An arginine projects from a helix at the binding site on Campylobacter NADH dehydrogenase I subunit F, with phenylalanines and a lysine nearby and loops completing the surface. A 117-residue nanobody directed at this site was varied by swapping residues in the best design so far, called the parent. All structures and effects described here were computed from models of the interface, and none was measured. Numbering runs sequentially along each chain and follows no antibody scheme.

Target sequence: MKLHRYEPCKKALCILDMPSINHKELFKDLNTEENFYISCIKDKAFKAKFFKCEIASISFVLALLAKFACDDFSHFDEGFLSAESCVGEEEISEILAFLKEAEFIVFDENLKHHQDYENIKFFLSFLARKFDLKLTCSNQKEDELKPCEFKGLQDLQNYDGLVVFKALLDDGFLHCSRQFLTLCKLNDKDEICINFEGKSINTKIILDENLQGTIAFLNFKDEGFAFKKVSVKRL

Starting nanobody: QVQLQESGGGLVQAGGSLRLSCAASGSISSDSLRGWYRQAPGKQRELVAVILDDVPMYADSVKGRFTISRDNAKNTVYLQMDSLRPEDTAVYYCNADDMGRNGDNYWGQGTQVTVSS

Backbone model:
């Protein structure tokens, strides 16, 4: 399916994480009350209507949308998909109603690192055709989305505990909530070591009173999925 | 005015193979979602396979045994059914969803597949 550049003032369903930080130029065009977005993180600067899902559960949210848009997917287990994504029938119905009036789906380039990316591509292509929508990748390249095969949806990866989101911040510090500090038993401005996937990063932890929950933000080099389950300890 | 014509049904012994065809007459988009459904006596119609572009999706009960394919030049969709079992006995319907906000959903009249022990 062909990818298009987003056209300003066109109604869009956005599948983007922290677009005000990670997709600043695209965000300027998307930042209206006319748009919807689905993410596990609320972007307080984004005026679009927020639909919260669990970390990495977008494959299940897209499956729910397909299930209720088309009888061909009626065999999908709504109860399981809804429980795992924390997105219910009321939210799905509202998003489907919006898609009837929308013109774009805008999706995060980082989804190419999602373990279920082949199924995500299949559902994005299906929904775009079902609702006469254009697809835009957050990198704004006019490329082609090539789903290869649909295999049954994979179980979601476990993100219980502390998570770091790869955010394009101006500094290299770990920005977190008070809840994150409490769970780590750390203080603001402590020197810390972050461990994930056999890697270690030494930095400073910074309290950001505008953040909530167990997802902290860090600018770091990595070519994988933007959410990392981590351990954090004082140096 | 799209009409769908199934062919290739019949009687076959368990372990055998059949190839179903579904030709579409009239104007249907190459972007359409094409599929096969089946209905056994006393049961509801169930999905067997669908294809969007060249990407197939299968019901778990047929995965690895059935293959859906599409020939856009002939406006035809195929279902290759291998390693057939008695529980595959059903009327098989082809389907075309012409997609889009105003797209229509079309059904064939069905073809009987009977798998004997």
């Amino acid at each position: 399916m062909k990818l298009h550049r987003y056209e300003p003032c066109k109604k869009a369903l956005c599948i983007l994480d922290m677009p005000s930080i990670n997709h600043k130029e695209l965000f300027k065009d998307l930042n209206t009350e006319e748009n919807f977005y689905i993410s596990c993180i609320k972007d307080k600067a984004f005026k679009a209507k927020f639909f919260k899902c669990e970390i990495a559960s977008i494959s299940f949210v897209l499956a729910l949308l397909a299930k209720f848009a088309c009888d061909d997917f009626s065999h999908f287990d709504e109860g399981f998909l809804s429980a795992e994504s924390c997105v219910g029938e009321e939210e799905i119905s509202e998003i489907l109603a919006f898609l009837k009036e929308a013109e774009f789906i805008v999706f995060d380039e980082n989804l190419k690192h999602h373990q279920d990316y082949e199924n995500i591509k299949f559902f994005l292509s299906f929904l775009a055709r079902k609702f006469d929508l254009k697809l835009t990748c957050s990198n704004q390249k006019e490329d082609e989305l090539k789903p290869c095969e649909f295999k049954g949806l994979q179980d979601l990866q476990n993100y219980d505990g502390l998570v770091v989101f790869k955010a394009l911040l101006d500094d290299g510090f770990l920005h977190c909530s008070r809840q994150f500090l409490t769970l780590c038993k750390l203080n603001d401005k402590d020197e810390i070591c972050i461990n994930f996937e056999g890697k270690s990063i030494n930095t400073k932890i910074i309290l950001d009173e505008n953040l909530q929950g167990t997802i902290a933000f860090l600018n770091f080099k990595d070519e994988g999925f933007a959410f990392k389950k981590v351990s954090v300890k004082r140096l | 005015q799209v009409q769908l014509q199934e062919s290739g049904g019949g009687l076959v012994q368990a372990g055998g193979s059949l190839r179903l065809s579904c030709a579409a007459s009239g104007s249907i988009s190459s972007d359409s979602l094409r599929g096969w459904y089946r209905q056994a006596p006393g049961k509801q119609r169930e999905l067997v396979a669908v294809i969007l572009d060249d990407v197939p999706m299968y019901a778990d009960s047929v995965k690895g045994r059935f293959t859906i394919s599409r020939d856009n030049a002939k406006n035809t969709v195929y279902l290759q059914m291998d390693s057939l079992r008695p529980e595959d006995t059903a009327v098989y319907y082809c389907n075309a969803d012409d997609m889009g906000r105003n797209g229509d959903n079309y059904w064939g009249q069905g073809t009987q597949v009977t798998v004997s022990s």

In the starting model, binder Asp31, Leu52, Asp53 and Met99 surrounded that arginine, target Arg129. Binder Leu33, Tyr37, Leu47 and Val50 gathered at target Asp72, while Gly100 and Arg101 of CDR3 hydrogen-bonded to the target's backbone.

With M57V/M99L, the binder was expected to bind far more tightly. In CDR2, Met57 had lain against target Phe73 and Phe150; the shorter, branched valine touched Phe122 and Phe150. In CDR3, leucine kept the methionine's contacts with target Phe126, Arg129 and Lys130. Binder Leu33 also reached Phe73, and binder Arg101 gained a hydrogen bond to the backbone of target Leu99, although target Lys130 lost its salt bridge to Asp97 and its backbone bond to Gly100. Less flexible hydrophobic side chains may suit these aromatic surfaces, but neither swap was tested alone. This variant became the parent.

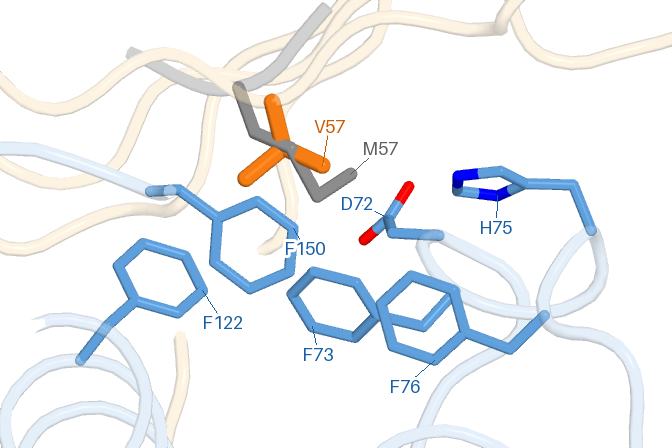
M57V near target Phe73, Phe122 and Phe150, with the old side chain in gray, the new one in orange and target residues in blue. Dashes in these pictures mark polar contacts in a single prediction; only those that persist from model to model count as bonds in the text.

With L52I, the binder was predicted to grip the target far worse. Leu52 in CDR2 had nestled against target Phe122, Phe126 and Arg129, and the variant could not be placed reliably. Isoleucine matches leucine in size but branches nearer the backbone, so shape probably mattered here beyond hydrophobicity.

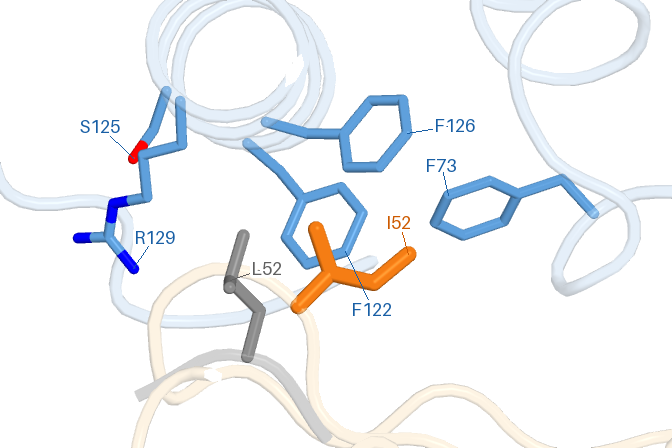
L52I overlaid on the parent's pose, beside target Phe122, Phe126 and Arg129.

The L33Q/A59V swaps made the binder bind much worse in the prediction, leaving no dependable model of the complex. Leu33 in CDR1 had contacted target Asp72, Phe73 and Phe126, whereas Ala59 in CDR2 only grazed His75. A polar amide beside the aromatic rings is a plausible cause, though the valine may have contributed.

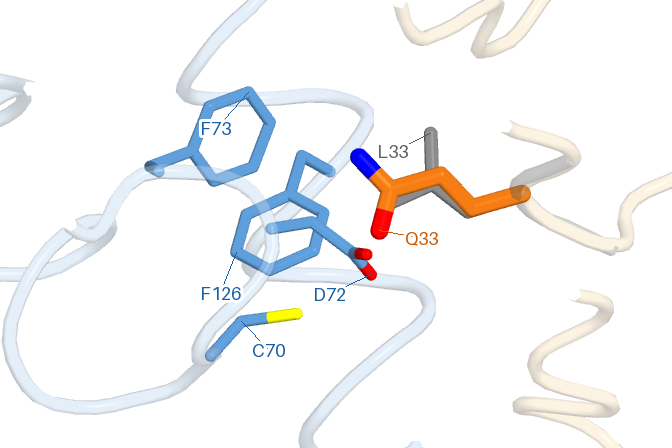
L33Q overlaid on the parent's pose, near target Asp72, Phe73 and Phe126.

Variant R101M was modelled as a severely compromised binder. In the parent, Arg101 hydrogen-bonded to the backbone of target Leu99, Lys100, Ala102 and Phe131 and rested on Phe131, while its own backbone bonded to Lys130 and Asp132. Methionine is long but lacks the guanidinium group that donates hydrogen bonds, which likely explains why no convincing binding mode emerged.

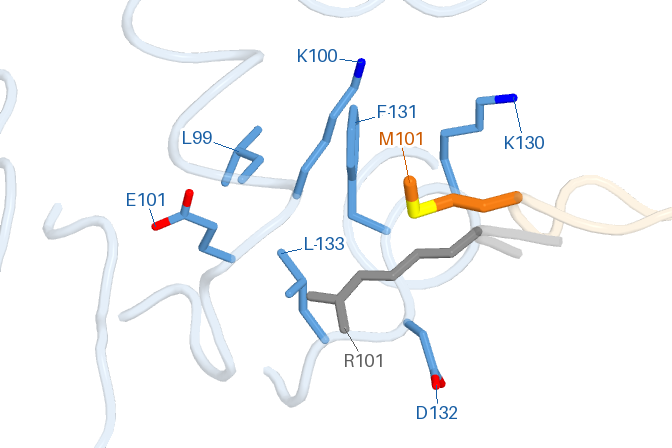
R101M among target Leu99, Lys100, Phe131 and Asp132.

In the L52F/L99F variant, the binder's computed hold on the target was weaker. Both rings kept the leucines' partners, and Phe52 added target Ser125. Elsewhere, binder Arg34 formed a salt bridge with target Asp72, Leu47 touched that aspartate, and Gly100 regained its bond to Lys130. However, binder Leu33 no longer rested on Asp72 or Phe73, and Tyr37 lost its packing against Asp72. The bulkier rings may have shifted the binder into a poorer overall fit.

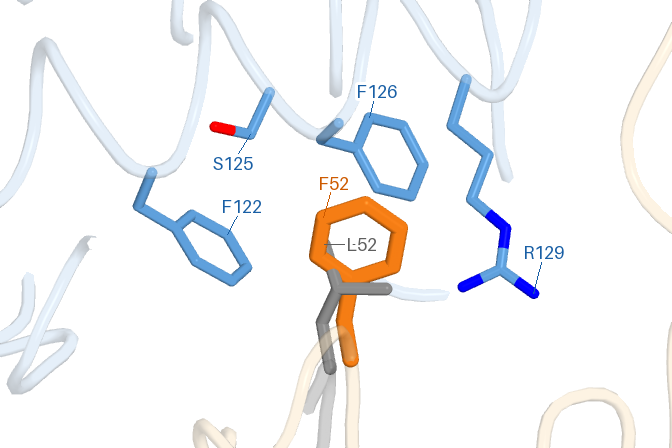
L52F beside target Phe122, Ser125, Phe126 and Arg129.

For V50Q/G100L, the predicted verdict was a greatly impaired binder, with no well-defined position on the target. Val50 in CDR2 had touched target Asp72, and Gly100 had made a main-chain hydrogen bond with Arg129. Both replacements are larger, and either could have crowded a close approach.

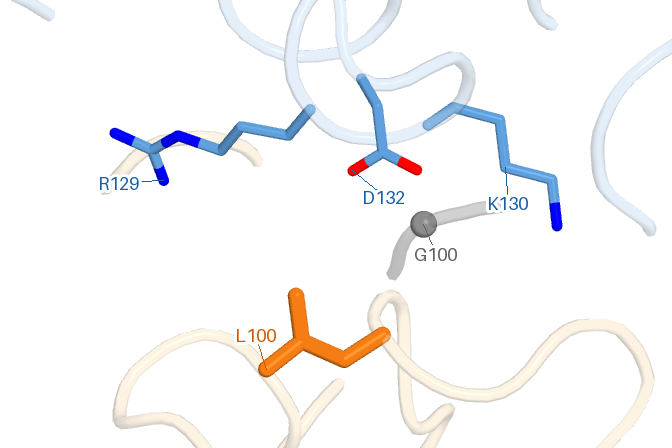
G100L overlaid on the parent's pose, near target Arg129, Lys130 and Asp132.

With L33F/N95S, the binder was expected to bind less tightly. Phe33 retained target Asp72, Phe73 and Phe126 and also reached Phe122. In CDR3, Asn95 had only brushed Asp72, and serine made no lasting contact. These changes do not readily explain the decline, but they show that a wider set of contacts need not mean a better design.

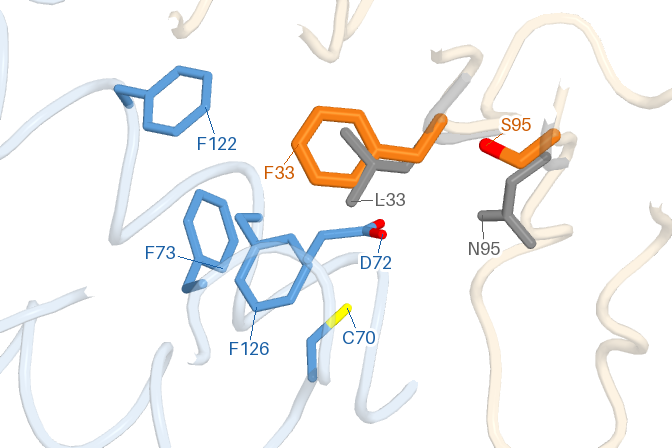
L33F/N95S with target Asp72, Phe73, Phe122 and Phe126.

With L33N/L52W, the modelled grip on the target was far worse, and the binder's placement was uncertain. The two leucines had together covered target Phe73, Phe122 and Phe126. Asparagine brought a short polar group to this patch and tryptophan a very large ring, so lost hydrophobic packing, crowding or both may have been responsible.

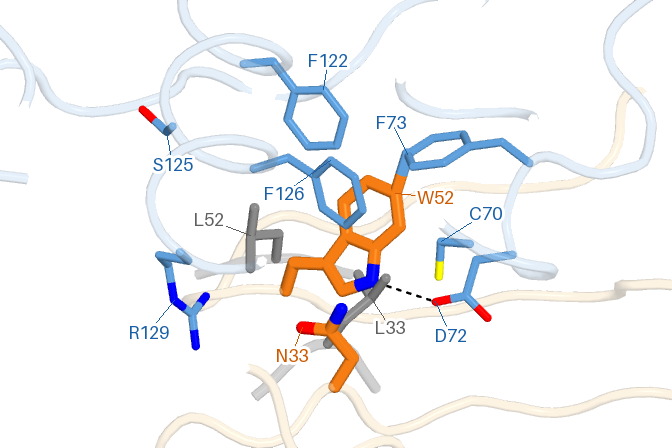
L33N/L52W with target Asp72, Phe73, Phe122, Phe126 and Arg129.

G100S alone was predicted to make the binder bind far worse. The parent's glycine bonded backbone to backbone with target Arg129, and although serine could in principle do the same, no reliable complex resulted. As with the earlier leucine, the loop may have lacked room for a side chain or needed a conformation most accessible to glycine.

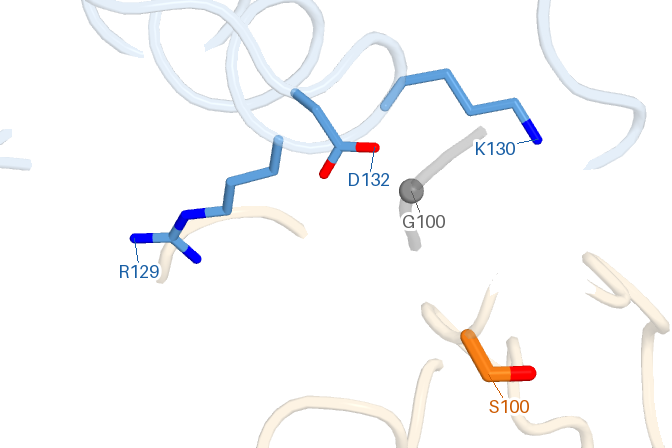
G100S overlaid on the parent's pose, beside target Arg129, Lys130 and Asp132.

Variant D53S/L99I behaved in the calculations as a badly compromised binder that could not be positioned with confidence. Serine removed the CDR2 charge that had paired with target Arg129. Isoleucine changed the branching of the side chain lying on target Phe126, Arg129 and Lys130. Both swaps bore on the same arginine, and their effects could not be separated.

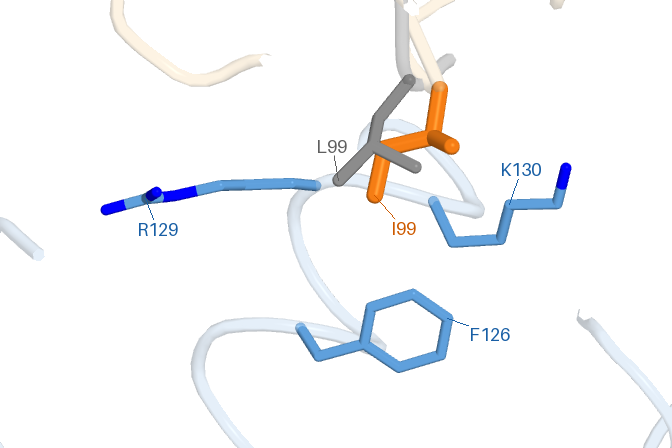
L99I overlaid on the parent's pose, against target Phe126, Arg129 and Lys130.

In the L99S variant, the predicted hold on the target was much weaker, and no trustworthy arrangement was found. Binder Leu99 had probably shielded the ring of target Phe126 and the aliphatic stems of Arg129 and Lys130, a role for which serine appears too small and polar.

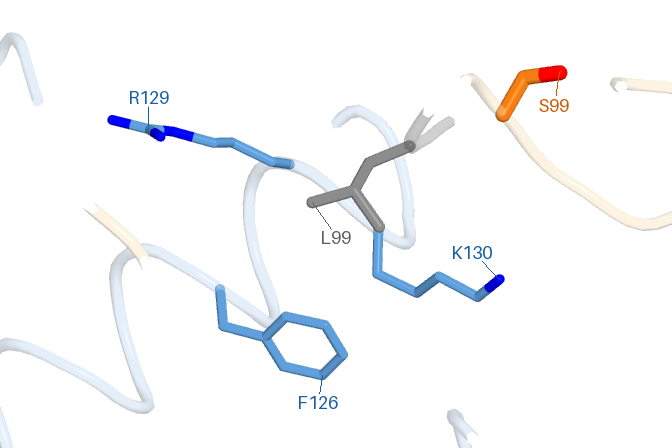
L99S overlaid on the parent's pose, with target Phe126, Arg129 and Lys130.

The computed verdict on L99M/R101H was a strongly impaired binder without a settled binding mode. Methionine at binder position 99 had made the same target contacts as leucine in the starting model. Suspicion therefore falls more on histidine, which is probably too short to reach the target backbone as Arg101 did, although this pair did not isolate it.

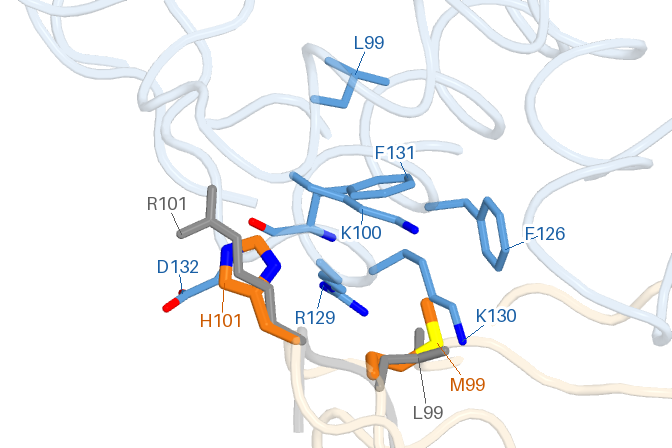
L99M/R101H near target Lys100, Phe126, Arg129, Lys130 and Phe131.

With N105K, the binder was expected to bind more tightly. Asn105 in CDR3 had no persistent partner on the target, whereas the longer, positively charged lysine formed a salt bridge with Asp72. Binder Asp97 lay close to that same aspartate, so the lysine may also have eased repulsion between the two acids. Binder Asp31 regained contact with target Arg129 as well. This variant became the parent, carrying M57V/M99L with it.

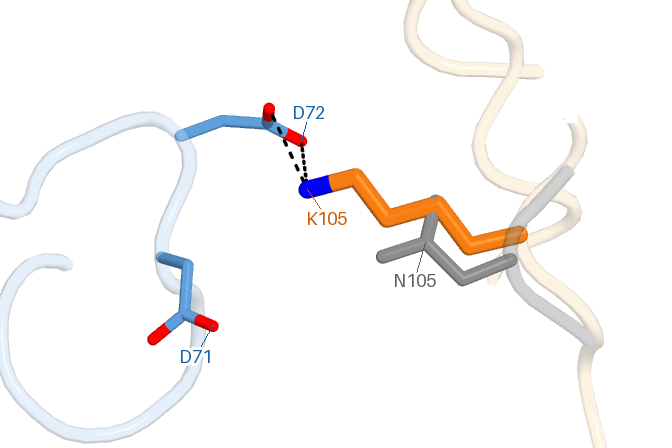
N105K beside target Asp71 and Asp72.

With D31E/D98Q, the binder was predicted to grip about as well as the new parent. Glu31 in CDR1 still leaned on target Arg129 and added a hydrogen bond to it from its backbone. Position 98 in CDR3 had no consistent target contact before or after. The pair was tolerated but was not carried forward.

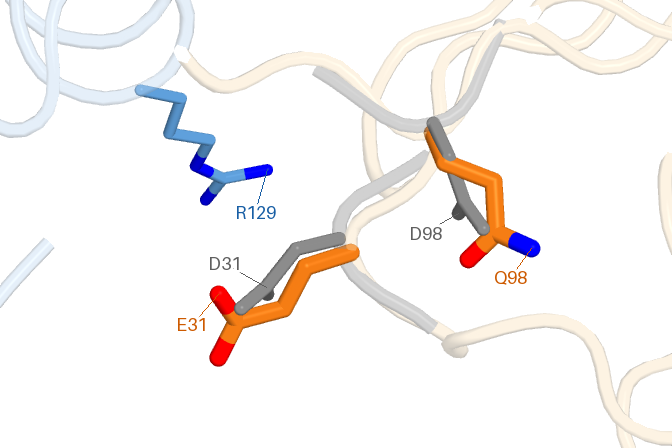
D31E/D98Q with target Arg129.

V55P/D97L made the modelled binding far worse and left the complex ill defined. Val55 in CDR2 had fitted between target Phe122 and the loop from Pro147 to Phe150, and proline may have distorted the backbone supporting that fit. Leucine removed the binder's negative charge near target Asp72 but put a nonpolar group in its place, which may have carried its own cost.

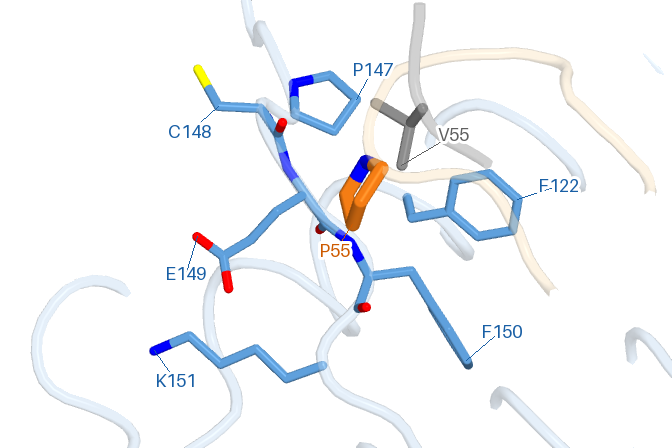
V55P overlaid on the parent's pose, near target Phe122 and Pro147 through Lys151.

Variant L99G was computed to be a severely compromised binder, again lacking a credible placement. Glycine left no side chain to cover target Phe126, Arg129 and Lys130. Together with the serine result, this suggested that binder position 99 needs hydrophobic bulk, though added loop flexibility may also have mattered.

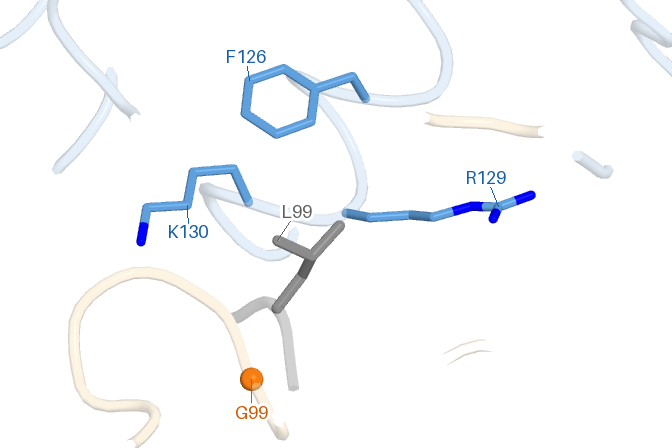
L99G overlaid on the parent's pose, facing target Phe126, Arg129 and Lys130.

In the D53G/D97T variant, the expected hold on the target was far weaker. Thr97 replaced the like-charge encounter with target Asp72 by a hydrogen bond, but Gly53 gave up the salt bridge to Arg129. Binder Asp31 also lost touch with Arg129, and binder Arg101 lost hydrogen bonds to target Leu99 and Asp132. These losses plausibly outweighed the new bond, although neither swap was examined alone.

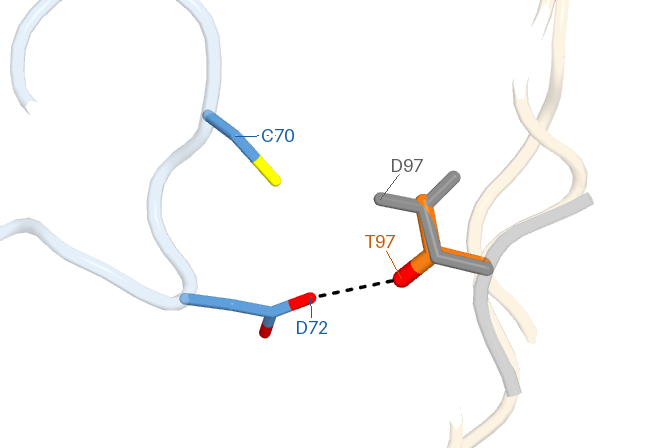
D97T beside target Cys70 and Asp72.

The best design overall was M57V/M99L/N105K, which had a confidently modelled interface and was predicted to bind far better than the starting nanobody.

Final nanobody: QVQLQESGGGLVQAGGSLRLSCAASGSISSDSLRGWYRQAPGKQRELVAVILDDVPVYADSVKGRFTISRDNAKNTVYLQMDSLRPEDTAVYYCNADDLGRNGDKYWGQGTQVTVSS

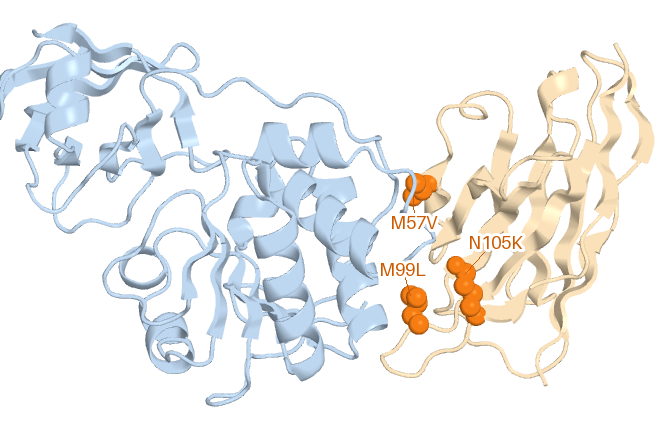
The final complex, with the target in pale blue, the binder in pale orange and the M57V/M99L/N105K side chains as orange spheres.

The predictions favored a binder that covers the target's phenylalanines with moderately sized aliphatic side chains: leucine at binder positions 33, 52 and 99, and valine at 55 and 57. Single swaps supported Leu52 and Leu99 most directly, while the gain from Val57 and Leu99 was seen only jointly. In CDR3, they favored glycine at 100 against the backbone of target Arg129, arginine at 101 to donate hydrogen bonds to the target's main chain, and lysine at 105 opposite target Asp72. An aspartate at binder position 53, paired with target Arg129, also appeared worth keeping, on the evidence of paired swaps.

They disfavored isoleucine at binder position 52, serine or glycine at 99, a side chain at 100 and loss of the arginine at 101. Variants that put aromatic rings or polar groups in place of the interface leucines all fared worse, though most carried a second swap. Conservative changes at binder positions 31 and 98 were tolerated without predicted benefit.